The target is a Myb/SANT-like domain-containing protein from Gossypium (cotton).

Target sequence: MLEKVLPYAMLKAKPNLELRIRTLKKDWATVYDMLSGKENKKFGWDEHRQMVVAEDAVWNSYINSHKVADQFRHRSFPYYDQLTSIYAKD

Starting 94-residue minibinder: PPEIEAVQNKDGSLTIYIKGDNVKEKTAEERGKVVHALQMMLFGDIIKNYEVIDVKDDGDTHIETLKVSDEWELILTLDVKNKRFIIKAQKIQN

Backbone model:
């Protein structure tokens, strides 16, 4: 049974995989817009923590009209650089 | 039209189409980082621990073989030119 577990697990992951890919792309676009957006460019990227950083006032102002960005206020986004190498030319 | 697809191939492998014009890896090392990032983001809940046992790279294609157990390896292919990531589980031959 172990011989059949890995291919089966990967196949069973396929429906979730498409959702995961869409979520990753959406999350990447959200962070990309924060770091390169038209608003005040006070958002930075912390390479060590792999997360968006800014003062509370900047966050409060931005999330007032960009609620989905709030999820990244206290959460790292690993692989941002690798995703940017894939998606930035959209 | 679907922007990104995960397609199962006839041999059981999965092809994931990565629609981005900016997939331009400059070094084999950078292509490897993309391959590992994709594996971790997409399958990290299934495949947490692995050992890299082979790396092949010709600039257009990056292929890594990961040992994930005594019985299973993964062949990870980043096909830069065709913008696809292919992952195949393969039984280790003894």
């Amino acid at each position: 049974m172990l011989e059949k577990v890995l291919p089966y697990a990967m196949l069973k992951a396929k429906p979730n995989l498409e959702l995961r890919i869409r979520t990753l792309k959406k999350d990447w676009a959200t962070v990309y817009d924060m770091l390169s957006g038209k608003e005040n460019k006070k958002f930075g990227w912390d390479e060590h923590r792999q997360m968006v950083v800014a003062e509370d006032a900047v966050w409060n102002s931005y999330i007032n009209s960009h609620k989905v960005a709030d999820q990244f206020r206290h959460r790292s986004f690993p692989y941002y650089d690798q995703l940017t190498s894939i998606y930035a030319k959209d | 039209p679907p922007e990104i697809e995960a397609v199962q191939n006839k041999d059981g492998s999965l092809t994931i189409y990565i629609k981005g014009d900016n997939v331009k890896e400059k070094t084999a090392e950078e292509r490897g980082k993309v391959v590992h990032a994709l594996q971790m983001m997409l399958f990290g809940d299934i495949i947490k621990n692995y050992e890299v046992i082979d790396v092949k790279d010709d600039g257009d294609t990056h292929i890594e073989t990961l040992k994930v157990s005594d019985e299973w390896e993964l062949i990870l292919t980043l096909d830069v030119k065709n913008k696809r990531f292919i992952i195949k589980a393969q039984k280790i031959q003894n």

The site is mostly helical. It combines hydrophobic target residues (L6, P7, M10, L17, I21, Y79, I86) with charged ones (K14, E18, R20, K25). All structures and binding outcomes here are computed rather than measured.

Each candidate is made from, and compared with, the best design so far, called the template. Residues belong to the binder unless marked as the target's.

## Candidate 1

The predicted outcome of I4V/I16V is essentially no change in binding, and the template stays. Both strand residues lose a methyl group. Position 4 trades packing on target I21 for a glancing contact with target E18, while position 16 moves from target L17 to I21, possibly compensating.

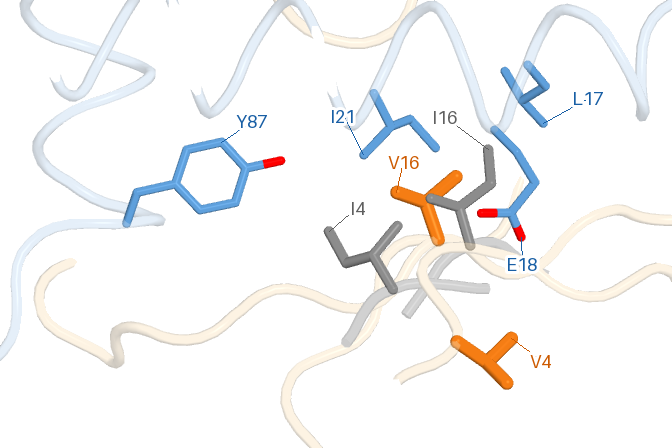
I4V/I16V, with old side chains gray, new ones orange, and target L17, E18, I21 and Y87 blue. These views use one predicted model apiece and draw its polar contacts as dashes; only those that persist from model to model count as bonds in the text.

## Candidate 2

M41G/L42F is predicted to reduce affinity sharply. In the template's first helix, M41 rests against target L24, Y79 and L83, and L42 against target L17, R20 and I21. The variant cannot be placed reliably. Glycine removes packing and may weaken the helix, while phenylalanine may crowd the site.

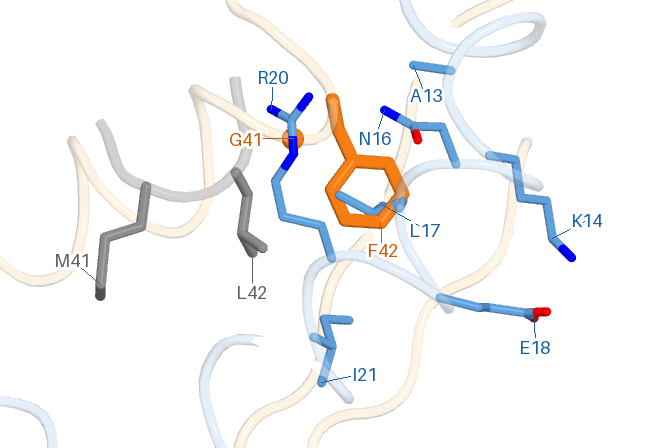
M41G/L42F laid onto the template's pose, near target L17, R20 and I21.

## Candidate 3

L42Q/W72Y leaves the modelled hold on the target much looser. No dependable complex emerges. Glutamine puts a polar amide where leucine meets target L17 and I21, and tyrosine offers less ring surface than tryptophan to target K4, L6 and P7. Either could be responsible.

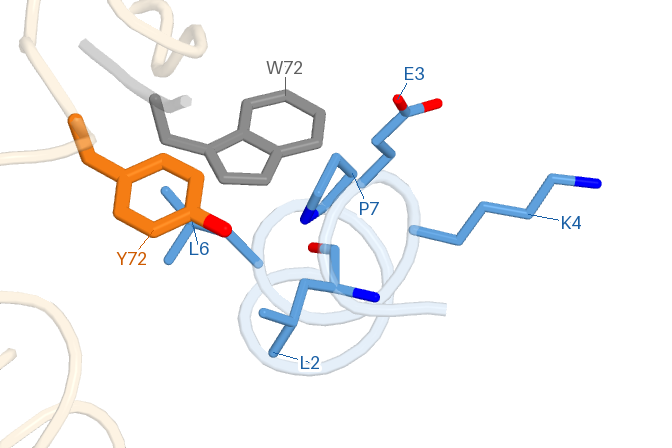
W72Y laid onto the template's pose, near target K4, L6 and P7.

## Candidate 4

E25A/G44P is expected to bind better and becomes the template. Neither original loop residue has a steady target contact. P44 now lies against target R20 and A25 grazes target S85, while K24 gains a hydrogen bond to the backbone of target A88. Proline may also stiffen its loop, but neither substitution is tested alone.

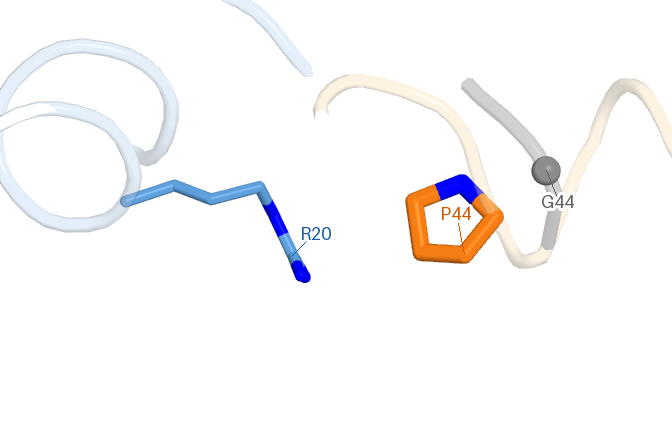
G44P beside target R20.

## Candidate 5

The predicted outcome of W72K is a loss of binding. W72 covers target K4 through P7 and hydrogen-bonds to the backbone of target E3 and K4. Lysine keeps none of these contacts, and the binder shifts. A flexible, charged chain apparently cannot replace the broad indole ring.

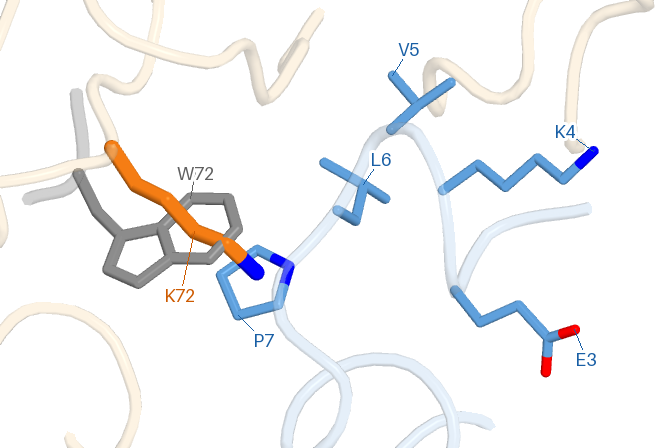
W72K beside target E3 through P7.

## Candidate 6

L14N/F43W is an affinity-reducing change in the model. L14 touches target P7, M10 and L11, whereas asparagine reaches only target P7. W43 retains target M10 and L17 but loses target A13. Polarity at 14 or bulk at 43 may suit this hydrophobic surface poorly.

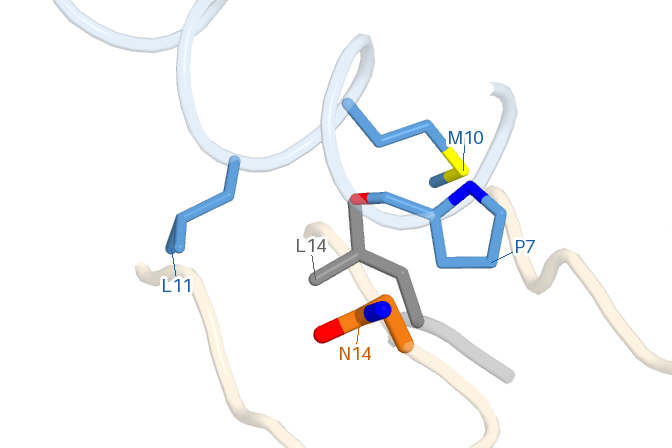
L14N beside target P7, M10 and L11.

## Candidate 7

I4V/L14V tightens the predicted hold, and both substitutions are carried forward. V4 keeps target K14, L17 and E18 but releases I21; V14 keeps target P7 and L11 but releases M10. Meanwhile, I16 and I18 gain target L17. Smaller, strand-favoring side chains may let the sheet settle better, though their separate contributions are unresolved.

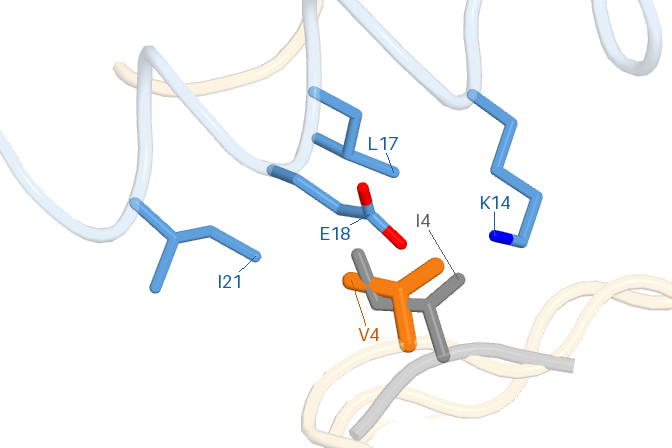
I4V beside target K14, L17, E18 and I21.

## Candidate 8

E3Q is expected to bind on par with the template and is not kept. The salt bridge to target K25 becomes a hydrogen bond, and contact with target I21 persists, suggesting that the charge is dispensable.

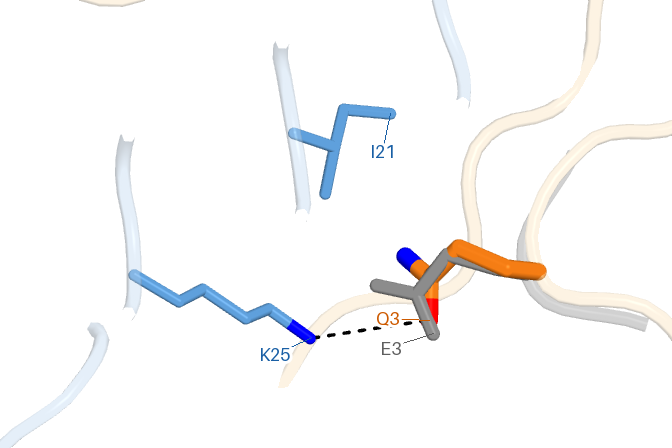
E3Q beside target I21 and K25.

## Candidate 9

The computed outcome of A37Q is a large loss of binding. Alanine sits against target Y79 and Q82, and glutamine keeps only the latter. V23 and K24 also lose contacts with target I86 and A88, respectively. The longer polar side chain probably does not fit where the helices meet.

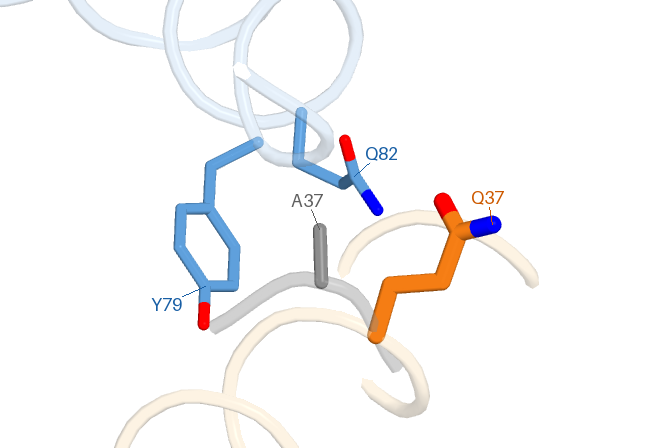
A37Q beside target Y79 and Q82.

## Candidate 10

E3D/V23A is predicted to lower affinity greatly. The shorter aspartate preserves the salt bridge to target K25 but no longer reaches target I21, and alanine loses valine's contact with target I86. Reduced nonpolar packing in either loop could explain the result.

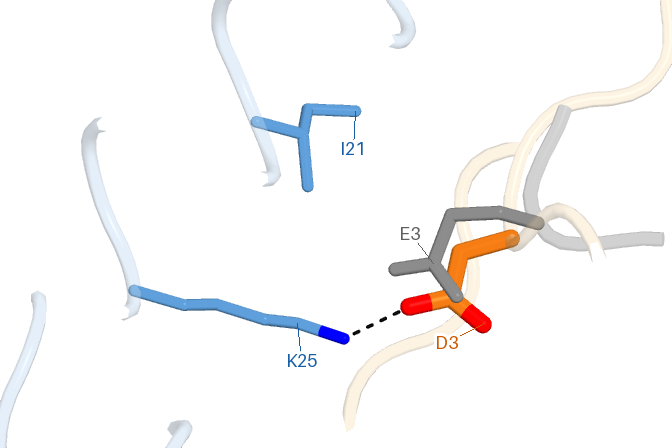
E3D beside target I21 and K25.

## Candidate 11

M40L loosens the modelled hold. Methionine lies against target Y79, which leucine only brushes, and H36 loses the same ring. The longer, unbranched methionine seems better able to reach it.

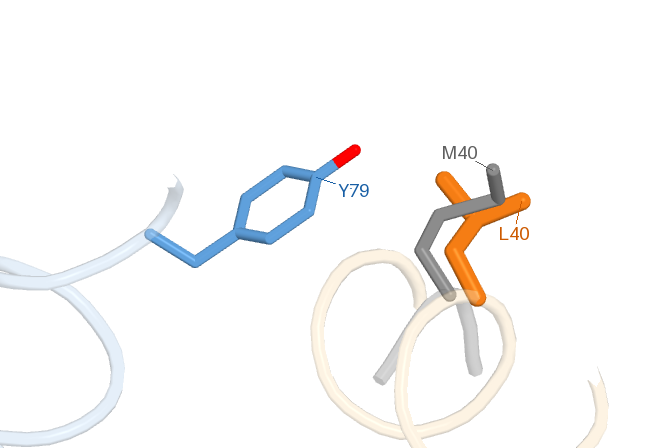
M40L beside target Y79.

## Candidate 12

D21L/V34H is expected to bind more poorly than the template. Position 21 is marginal to the interface before and after, and histidine keeps valine's contact with target Q82. These local contacts explain little, although the distant E3 loses target I21 and K25.

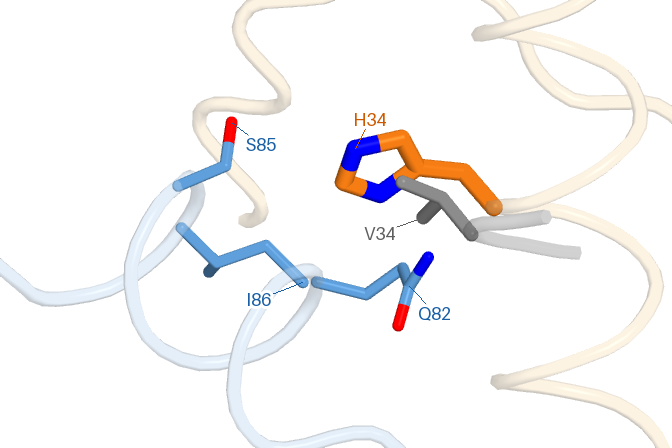
V34H beside target Q82, S85 and I86.

## Candidate 13

The predicted outcome of V34H/L42D is a severe loss of binding. The complex cannot be modelled with confidence. Aspartate places a charge where leucine meets target L17, R20 and I21, and burying it is probably costly despite the nearby arginine. V34H also appears in the milder loss of candidate 12, which points toward L42D without isolating it.

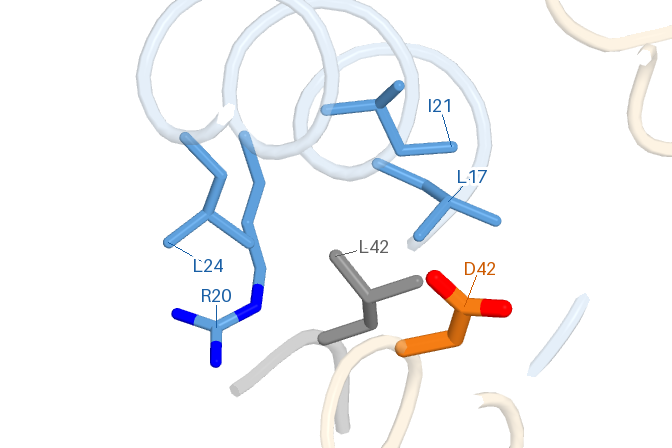
L42D laid onto the template's pose, near target L17, R20, I21 and L24.

## Candidate 14

V23W strongly reduces computed affinity. Tryptophan still touches target I86, but the binder shifts, separating E3 from target I21 and K25, and V4 from target K14. The ring is probably too large for the space valine fills.

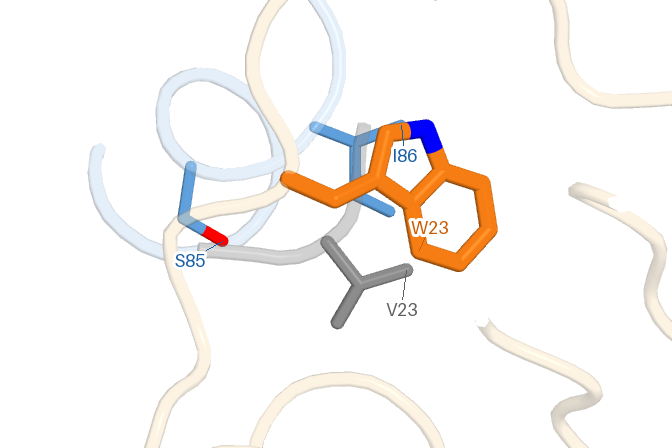
V23W beside target S85 and I86.

## Candidate 15

V4A/F43H leaves the predicted hold far looser. Valine's packing against target K14, L17 and E18 gives way to backbone hydrogen bonds with target K14 and E18. The more polar histidine loses phenylalanine's contacts with target M10 and L17. Both substitutions remove hydrophobic contact, a plausible cause.

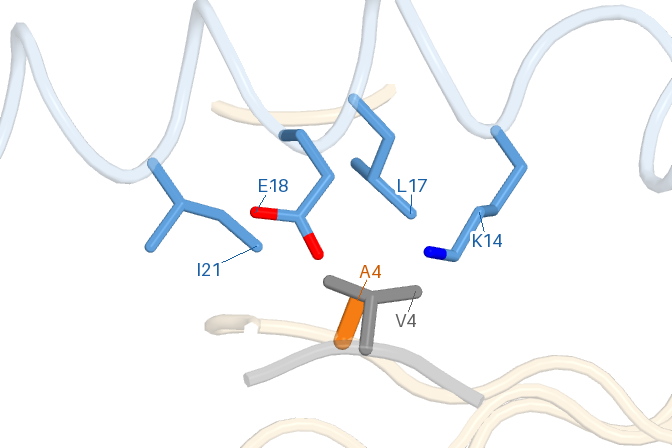
V4A beside target K14, L17, E18 and I21.

## Candidate 16

I46M is expected to bind about as well as the template, which stays. Methionine keeps target M10 and adds target A9, but D45 loses its salt bridge to target R20 and F43 loses target M10. These effects may cancel.

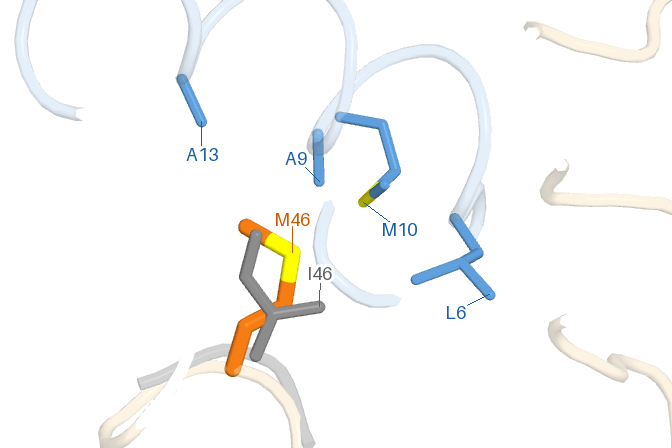
I46M beside target L6, A9, M10 and A13.

## Candidate 17

The predicted outcome of F43L is improved binding, and the substitution is kept. Leucine only skims target M10 and L17, where phenylalanine makes fuller contact. L74 and A89 gain target M10, while V4 and I16 lose target L17. A smaller hydrophobic residue may let the sheet approach target M10, though the contacts do not clearly explain the gain.

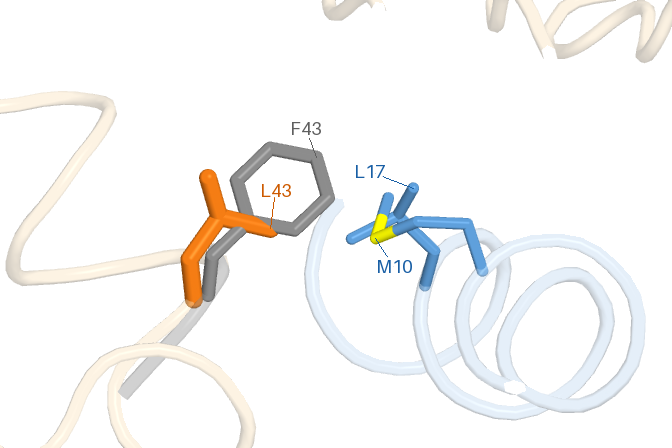
F43L beside target M10 and L17.

## Final design and target preferences

The best design is candidate 17, which carries I4V/L14V/E25A/F43L/G44P. It is predicted to bind far better than the start, with a confidently modelled interface.

Final sequence: PPEVEAVQNKDGSVTIYIKGDNVKAKTAEERGKVVHALQMMLLPDIIKNYEVIDVKDDGDTHIETLKVSDEWELILTLDVKNKRFIIKAQKIQN

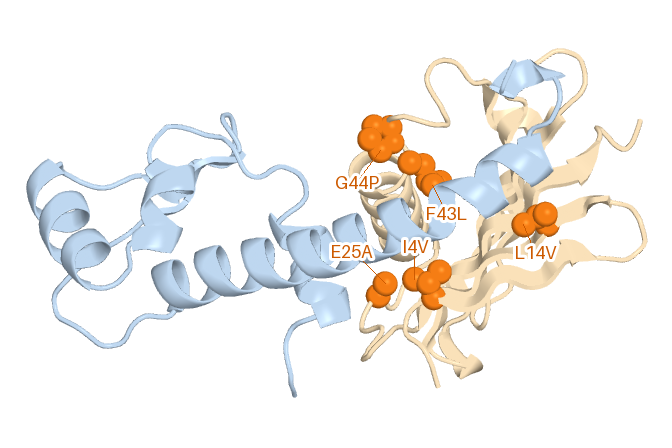
The final complex, with the target pale blue, the binder pale orange and side chains that differ from the start as orange spheres.

The predictions favor a closely fitted, largely hydrophobic interface. On the binder's first helix, they favor a small A37 and a long, flexible M40 against target Y79, with M41 on target L24 and Y79, and L42 on target R20 and I21. Support for M41 and L42 comes only from paired substitutions. Elsewhere, they favor a medium-sized V23 on target I86 and the broad ring of W72 over target V5 through P7.

Modest aliphatic side chains are preferred at 4, 14 and 43, as is P44 together with A25. Position 3 accepts glutamate or glutamine opposite target K25, and position 46 accepts isoleucine or methionine. The predictions argue against bulk at 23 or 37, leucine at 40 and lysine at 72. Paired substitutions also caution against polar residues at 14, 42 or 43, and against cutting 4, 23 or 41 down to very small residues.